Designing a minibinder for a halobacterial output domain

An exposed strand edge, a patch of hydrophobic side chains and a scattering of acidic residues each ask something different of a binder. Backbone groups need hydrogen-bond partners, nonpolar surfaces need shelter from water, and carboxylates must stay solvated or find polar company. All three meet at this site on a halobacterial output domain-containing protein from Natrialbaceae.

The target sequence is: MTTGLVEHNQSTPVIAVIEAVAGATDSDPLNLPPLYESVDPDALNTLFNGSETGTQVAFEYAGLEVVVQGEEVEVEPLQGEL

The starting minibinder, 82 residues long, is: SPPLLPNQIRFRLRAPGVRIWLTPPAGDPRALRRARRFMKRNRRRLGPGAVLEVEALAPEYRPQARLLLRAILAEGDDEEDQ

Predicted structure:
């Protein structure tokens, strides 16, 4: 069970993604690849802005599959599949 | 990527080094509109070589999936309607 959680109202989806990936890789967030090379960060924050949604978004980042749904961020090993 | 439910639509966007997919909740027109906008923004940043797909499991939702694909590819048309 690989789970990173967005636990604060002041956190954005982008911050939650970076924290989850840094934790999963035991890395300093400053050493992670730029998120914008994998997904539009502003679009990601806007997708979930102001309301809880059942929308699930996933993308490849930092060698992992990152899944964002609701207030949760999960990171998983790449499956090699679409 | 999680399995699709019969009434769900999935957007996929791929380019070198980029894999994104997004599944809005079934029967939620606002979530679908946000999903479309999200995919438009991400596709725009990747340029013309990016491959966008819209997938529907149930045959009755495939015409809607094709219309959504066309709407995203017709960048700007829906946003300029006065």
């Amino acid at each position: 069970m690989t789970t990173g959680l967005v636990e604060h109202n002041q956190s954005t989806p982008v911050i939650a993604v970076i924290e989850a990936v840094a934790g999963a890789t035991d890395s300093d967030p400053l050493n992670l690849p730029p998120l914008y090379e994998s997904v539009d960060p502003d679009a990601l924050n806007t997708l979930f802005n102001g309301s809880e949604t059942g929308t699930q978004v996933a993308f490849e980042y930092a060698g992992l599959e990152v899944v964002v749904q609701g207030e949760e961020v999960e990171v998983e090993p790449l499956q090699g599949e679409l | 990527s999680p399995p699709l439910l019969p009434n769900q639509i999935r957007f996929r966007l791929r380019a070198p080094g980029v894999r994104i997919w997004l599944t809005p909740p079934a029967g939620d027109p606002r979530a679908l509109r946000r999903a479309r906008r999200f995919m438009k923004r991400n596709r725009r940043r990747l340029g013309p070589g990016a491959v966008l797909e819209v997938e529907a499991l149930a045959p009755e939702y495939r015409p809607q999936a094709r219309l959504l694909l066309r709407a995203i590819l017709a960048e700007g048309d829906d946003e300029e309607d006065q």

Every structure and binding effect described here is computed, and none is measured. The binder's second strand pairs with the target strand running from Gln56 to Glu60, while its first helix lies against the target's Tyr36 to Leu47 region. Each design makes one substitution in the current lead, the best binder so far.

What does Arg19Tyr do? Arg19, on the binder's second strand, meets target Glu60 through a backbone hydrogen bond, packing and a salt bridge.

Result: Predicted affinity is about the same, and the starting design remains the current lead. Tyrosine loses the salt bridge but keeps the other contacts, suggesting that the charge pair adds little.

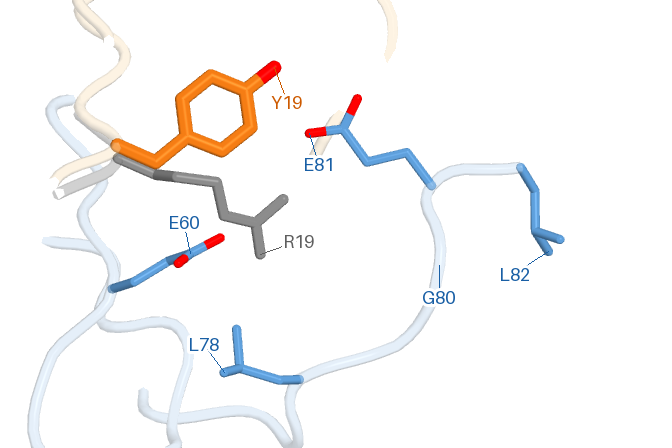
Arg19Tyr, with the old side chain gray, the new one orange and target residues, including Glu60 and Leu82, blue. In every panel, a dashed line is a polar contact in that particular model; the text counts only contacts that most of the models share.

How does Ile20Glu fare? The binder's neighboring Ile20 rests against target Val39 and Phe59.

Result: This design is predicted to bind more weakly and is set aside. Glutamate touches Phe59 but not Val39, and binder Arg19 loses its salt bridge. A carboxylate probably sits poorly among these nonpolar side chains.

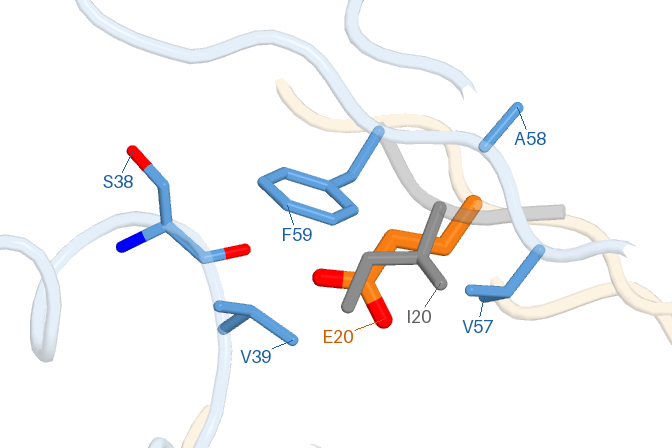
Ile20Glu beside target Val39 and Phe59.

What about Phe38Asp? From the binder's first helix, Phe38 reaches among target Val39, Ala43, Leu44, Leu47 and Val57.

Result: Predicted affinity is far lower, so phenylalanine stays. No reliable bound arrangement emerges, but replacing a large ring with a small charged group would plausibly leave this hydrophobic patch unfilled.

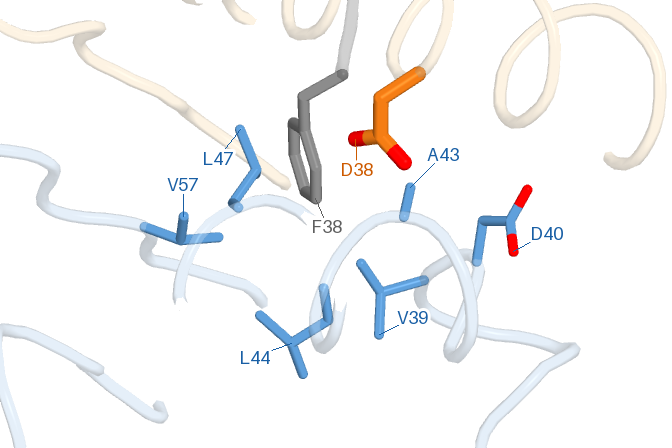
Phe38Asp with target Val39, Ala43, Leu44, Leu47 and Val57.

Does Pro25His matter? Pro25, late in the binder's second strand, lies against target Gly54 and Thr55.

Result: The design is predicted to bind more tightly and becomes the current lead. Histidine touches only Gly54, so the contacts do not explain the gain.

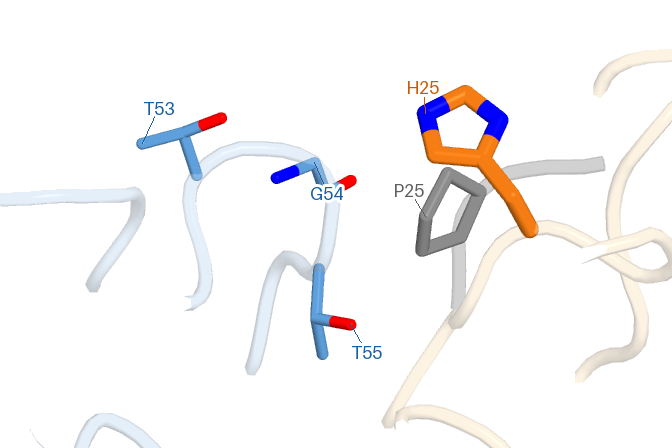
Pro25His near target Gly54 and Thr55.

What happens with Thr23Asp? The backbone of binder Thr23 hydrogen-bonds to that of target Gln56, within the paired strands.

Result: The substitution is expected to hurt badly and is dropped. The binder can no longer be placed with confidence. Threonine's branched side chain favors an extended backbone, whereas aspartate is a poor strand former and adds negative charge near an acidic target. Either could contribute.

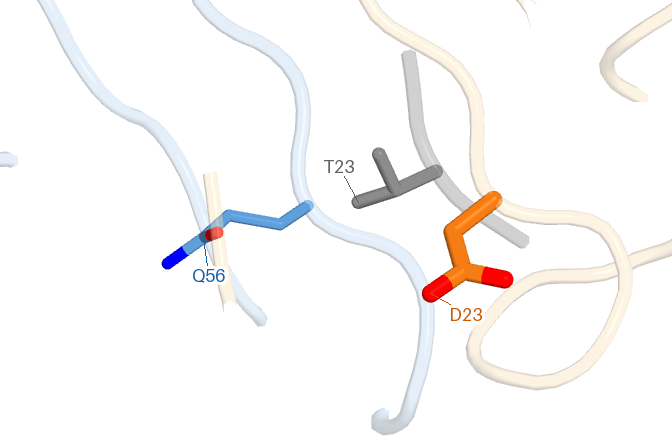
Thr23Asp laid onto the earlier design's pose, beside target Gln56.

How does Ile20Leu compare? Binder Ile20, which contacts target Val39 and Phe59, is exchanged here for its isomer.

Result: Predicted affinity is lower, and isoleucine is kept. Leucine touches the same target residues, leaving the loss without a clear explanation.

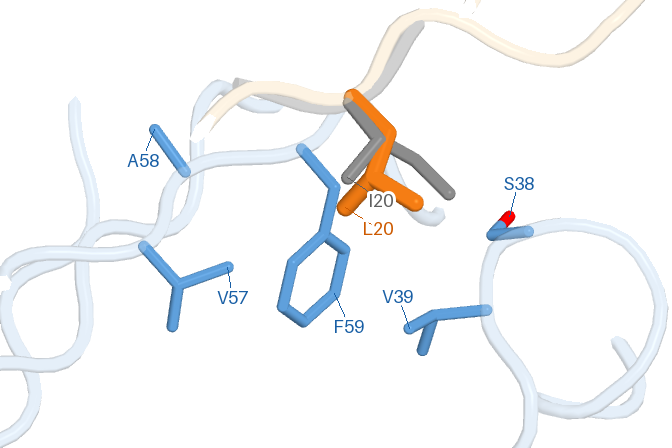
Ile20Leu with target Val39 and Phe59.

What does Phe38Trp bring? Binder Phe38 sits in the target's hydrophobic patch around Leu44 and Leu47, and tryptophan is a larger aromatic.

Result: The substitution is computed to be strongly unfavorable and is discarded. There is no dependable model of the complex, though the space may be too tight for the fused rings.

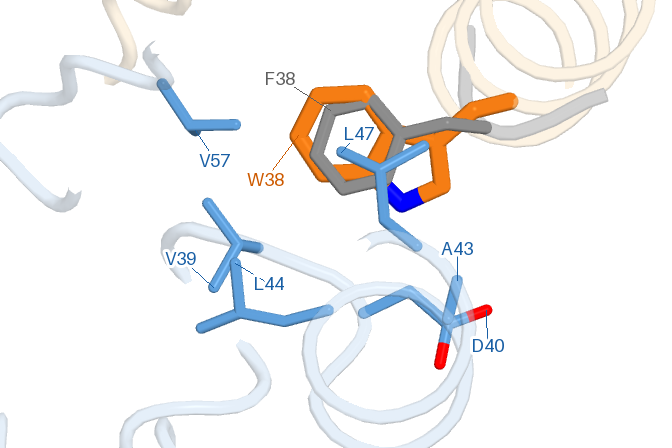
Phe38Trp among target Val39, Leu44, Leu47 and Val57.

What follows from Asn42Arg? Asn42, a helical turn beyond Phe38 on the binder, hydrogen-bonds to the backbone of target Asp40.

Result: This design is predicted to bind far more weakly, so asparagine stays. Arginine loses the bond and only grazes target Tyr36 through Val39. Binder Ile20 also separates from target Val39 and Phe59, and binder Phe38 from target Leu44, suggesting that the long side chain disturbs nearby packing.

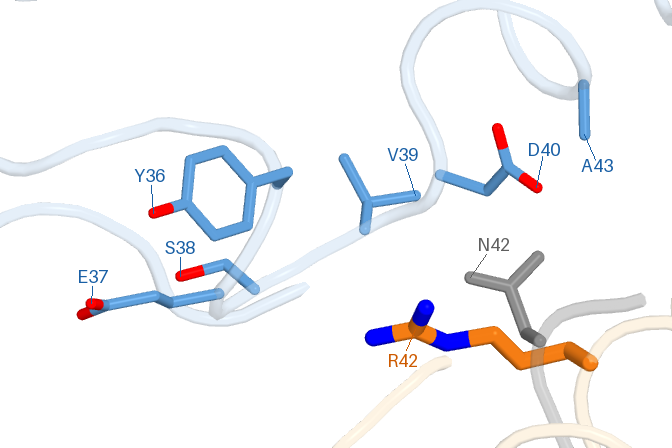
Asn42Arg alongside target Tyr36 through Asp40.

How does Phe38Val turn out? It puts a small, branched side chain where the binder's ring touches target Val39, Ala43, Leu44, Leu47 and Val57.

Result: Predicted affinity is much lower, and the current lead stands. The bound geometry is uncertain, but valine is probably too short to fill the patch.

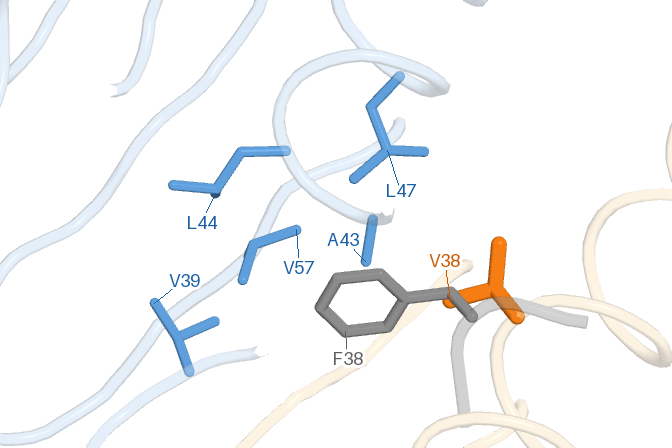
Phe38Val with target Val39, Ala43, Leu44, Leu47 and Val57.

What is the effect of Trp21Val? Binder Trp21, on the pairing strand, leans on target Ala58 and shares a backbone hydrogen bond with it.

Result: The substitution is expected to help and joins His25 in the current lead. Valine keeps the backbone bond and now packs against target Leu82, whose backbone gains a hydrogen bond from binder Arg12. The smaller, strand-favoring residue may let the target's tail settle closer.

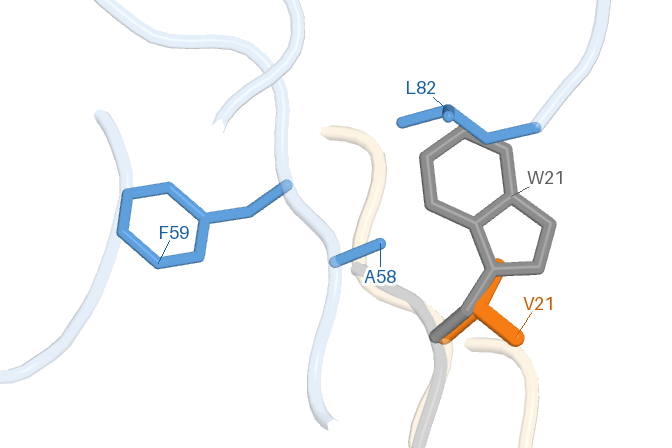
Trp21Val near target Ala58, Phe59 and Leu82.

Does Pro24Ala change anything? Pro24, on the same binder strand, only brushes target Thr55.

Result: Predicted affinity is higher, and Ala24 is carried forward. Alanine makes equally little contact, so the cause may lie within the binder, perhaps in a strand freed from proline's constraint.

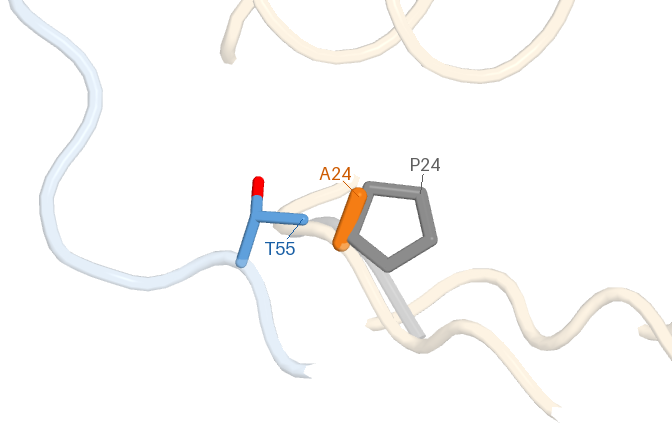
Pro24Ala beside target Thr55.

What about Pro2Ala? Pro2, in the binder's N-terminal loop, has only a glancing contact with target Gln56 in the current lead.

Result: Predicted binding is essentially unchanged, and proline stays. Alanine has no lasting target contact, consistent with a peripheral position.

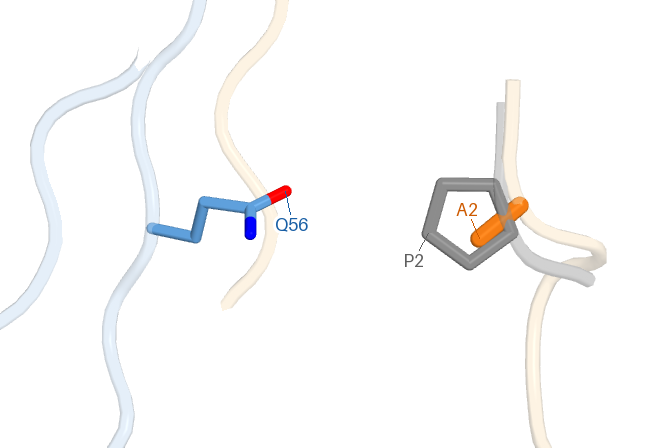
Pro2Ala near target Gln56.

How does Asp28Asn play out? Asp28, in a binder loop, lies close to the similarly charged target Glu52.

Result: The substitution is computed to be neutral and is not adopted. Asparagine removes the like-charge pairing but finds no steady partner. Water may already screen the repulsion.

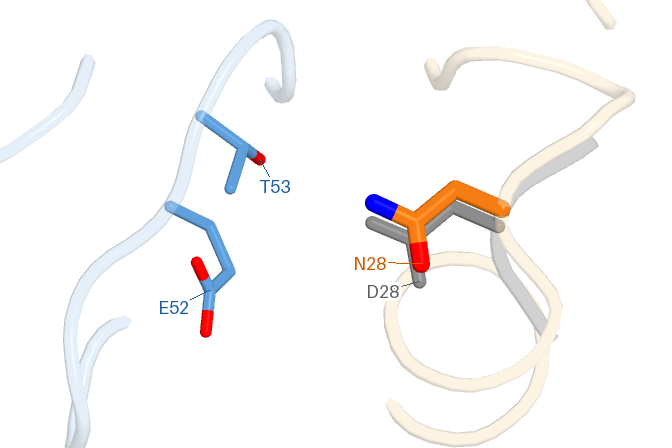
Asp28Asn with target Glu52 and Thr53.

What does Leu22Val do? Leu22 projects from the binder's second strand onto target Leu47, Thr55 and Val57.

Result: Predicted affinity holds about level, and leucine remains. Valine reaches only Val57, while binder Arg34 gains a salt bridge to target Glu52, which may offset the lost packing.

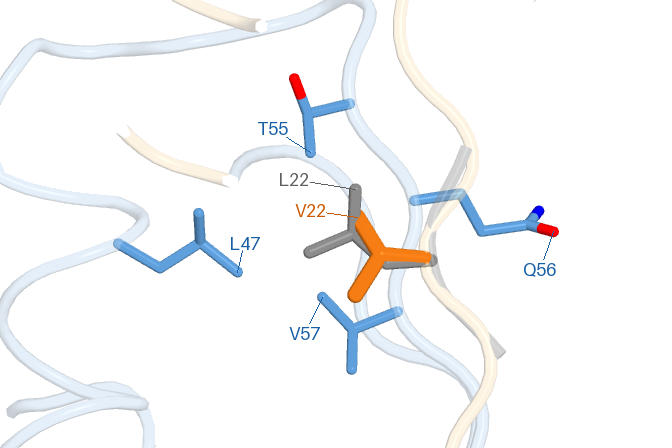
Leu22Val beside target Leu47, Thr55 and Val57.

How does Asn42Tyr fare? In the current lead, binder Asn42 rests on target Asp40 and hydrogen-bonds to its backbone.

Result: The design is predicted to bind more weakly and is left behind. Tyrosine bonds instead to the backbone of target Tyr36 and lies along Ser38, Val39 and Asp40. Binder Arg41 loses contact with target Ala43, and binder Arg19 with target Leu82, so the added bulk may shift the interface.

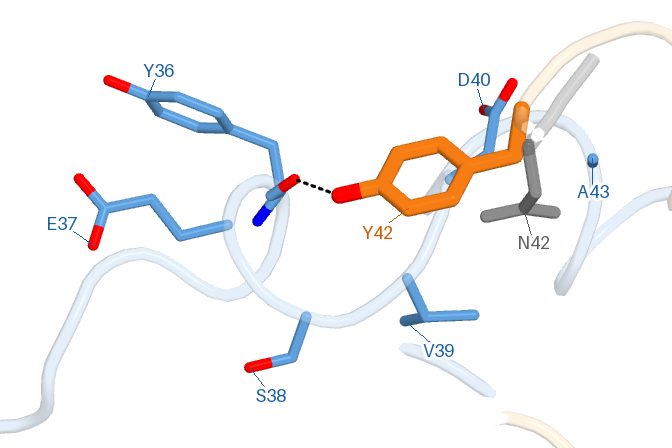
Asn42Tyr with target Tyr36, Ser38, Val39 and Asp40.

What happens with His25Pro? Binder His25 touches target Gly54, and this restores the starting residue with Val21 and Ala24 now present.

Result: Predicted affinity is about the same, so histidine stays. Proline also touches Gly54. Histidine's earlier advantage may have depended on its neighbors, such as the former Pro24.

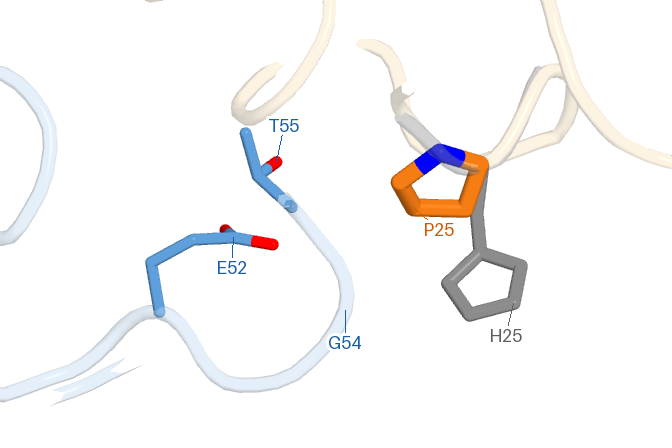
His25Pro near target Glu52, Gly54 and Thr55.

What does Phe38Val do in this updated background? Binder Phe38 still contacts target Val39, Ala43, Leu44, Leu47 and Val57.

Result: It is again expected to hurt greatly and is rejected. This time a bound structure is available, and valine reaches only Ala43 and Leu47. Binder Arg34 loses its bond to the backbone of target Asn49, and binder Arg41 its contact with target Ala43. Underfilling the patch remains the likely cause.

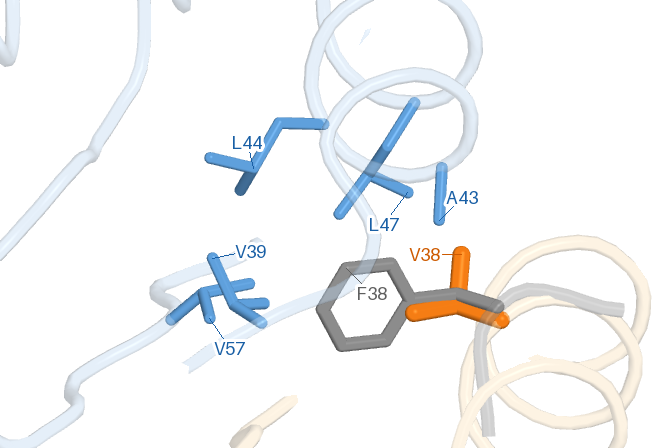
Phe38Val amid target Val39, Ala43, Leu44, Leu47 and Val57.

Does Arg14Val make a difference? Arg14, on the binder's first strand, forms a salt bridge with target Glu81.

Result: Little change in binding is predicted, and arginine is retained. Valine makes no persistent target contact, suggesting that this bridge to the target's tail is worth little.

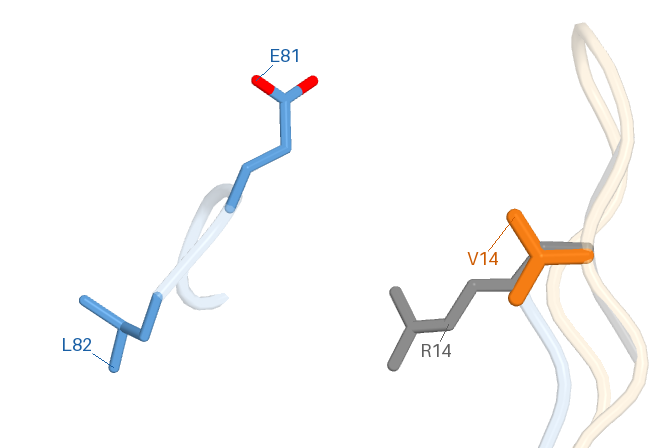
Arg14Val near target Glu81 and Leu82.

How does Ile20Leu behave next to Val21? In the current lead, binder Ile20 touches only target Val39.

Result: Predicted affinity is roughly unchanged, and isoleucine stays. Leucine reaches both Val39 and target Phe59, and binder Arg34 gains a hydrogen bond to the backbone of target Leu47. The earlier penalty seems to depend on context, and added contacts need not raise predicted affinity.

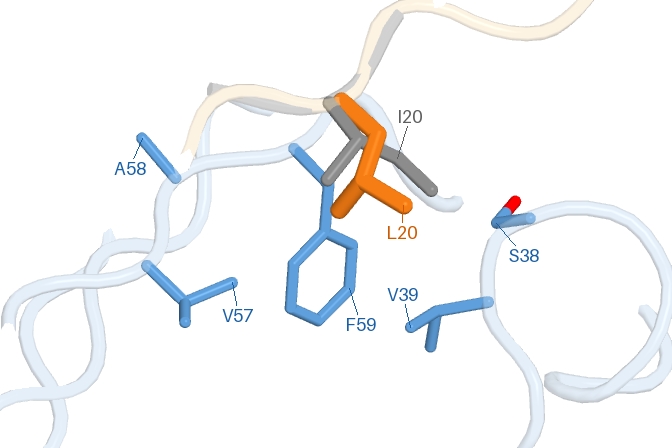
Ile20Leu beside target Val39, Val57 and Phe59.

The best design overall carries Trp21Val/Pro24Ala/Pro25His. It is predicted to bind far more tightly than the starting design, and its interface is modelled with confidence.

Its sequence is: SPPLLPNQIRFRLRAPGVRIVLTAHAGDPRALRRARRFMKRNRRRLGPGAVLEVEALAPEYRPQARLLLRAILAEGDDEEDQ

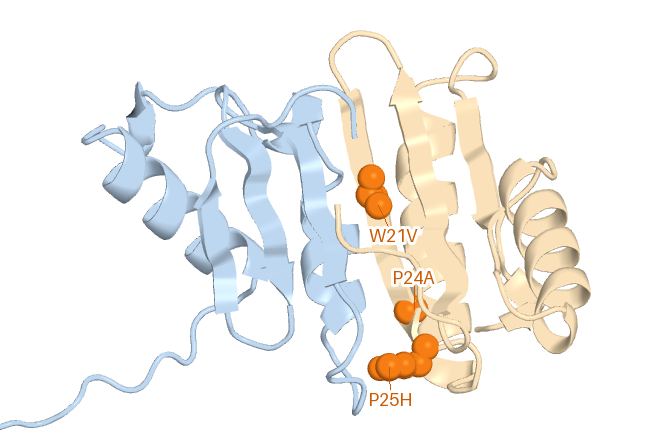
The final complex, with the target pale blue, the binder pale orange and the Trp21Val/Pro24Ala/Pro25His side chains as orange spheres.

The predictions favor a binder that fills the target's hydrophobic patch from a helix while pairing with its strand edge. On the binder's helix, position 38 calls for phenylalanine over aspartate, valine or tryptophan. Position 42 favors a compact asparagine bonded to the backbone of target Asp40, with bulky arginine and tyrosine best avoided.

Along the binder's strand, positions 19, 21 and 23 supply the backbone pairing, with valine preferred to tryptophan at 21 and threonine strongly preferred to aspartate at 23. Position 20 favors a hydrophobic residue, most consistently isoleucine, and 22 accepts leucine or valine. Alanine is favored over proline at 24, while histidine's advantage at 25 depends on context. The salt bridges from binder positions 14 and 19 each appear dispensable. Above all, the predictions favor preserving the fit at 38 and 42 and keeping acidic side chains out of 20, 23 and 38.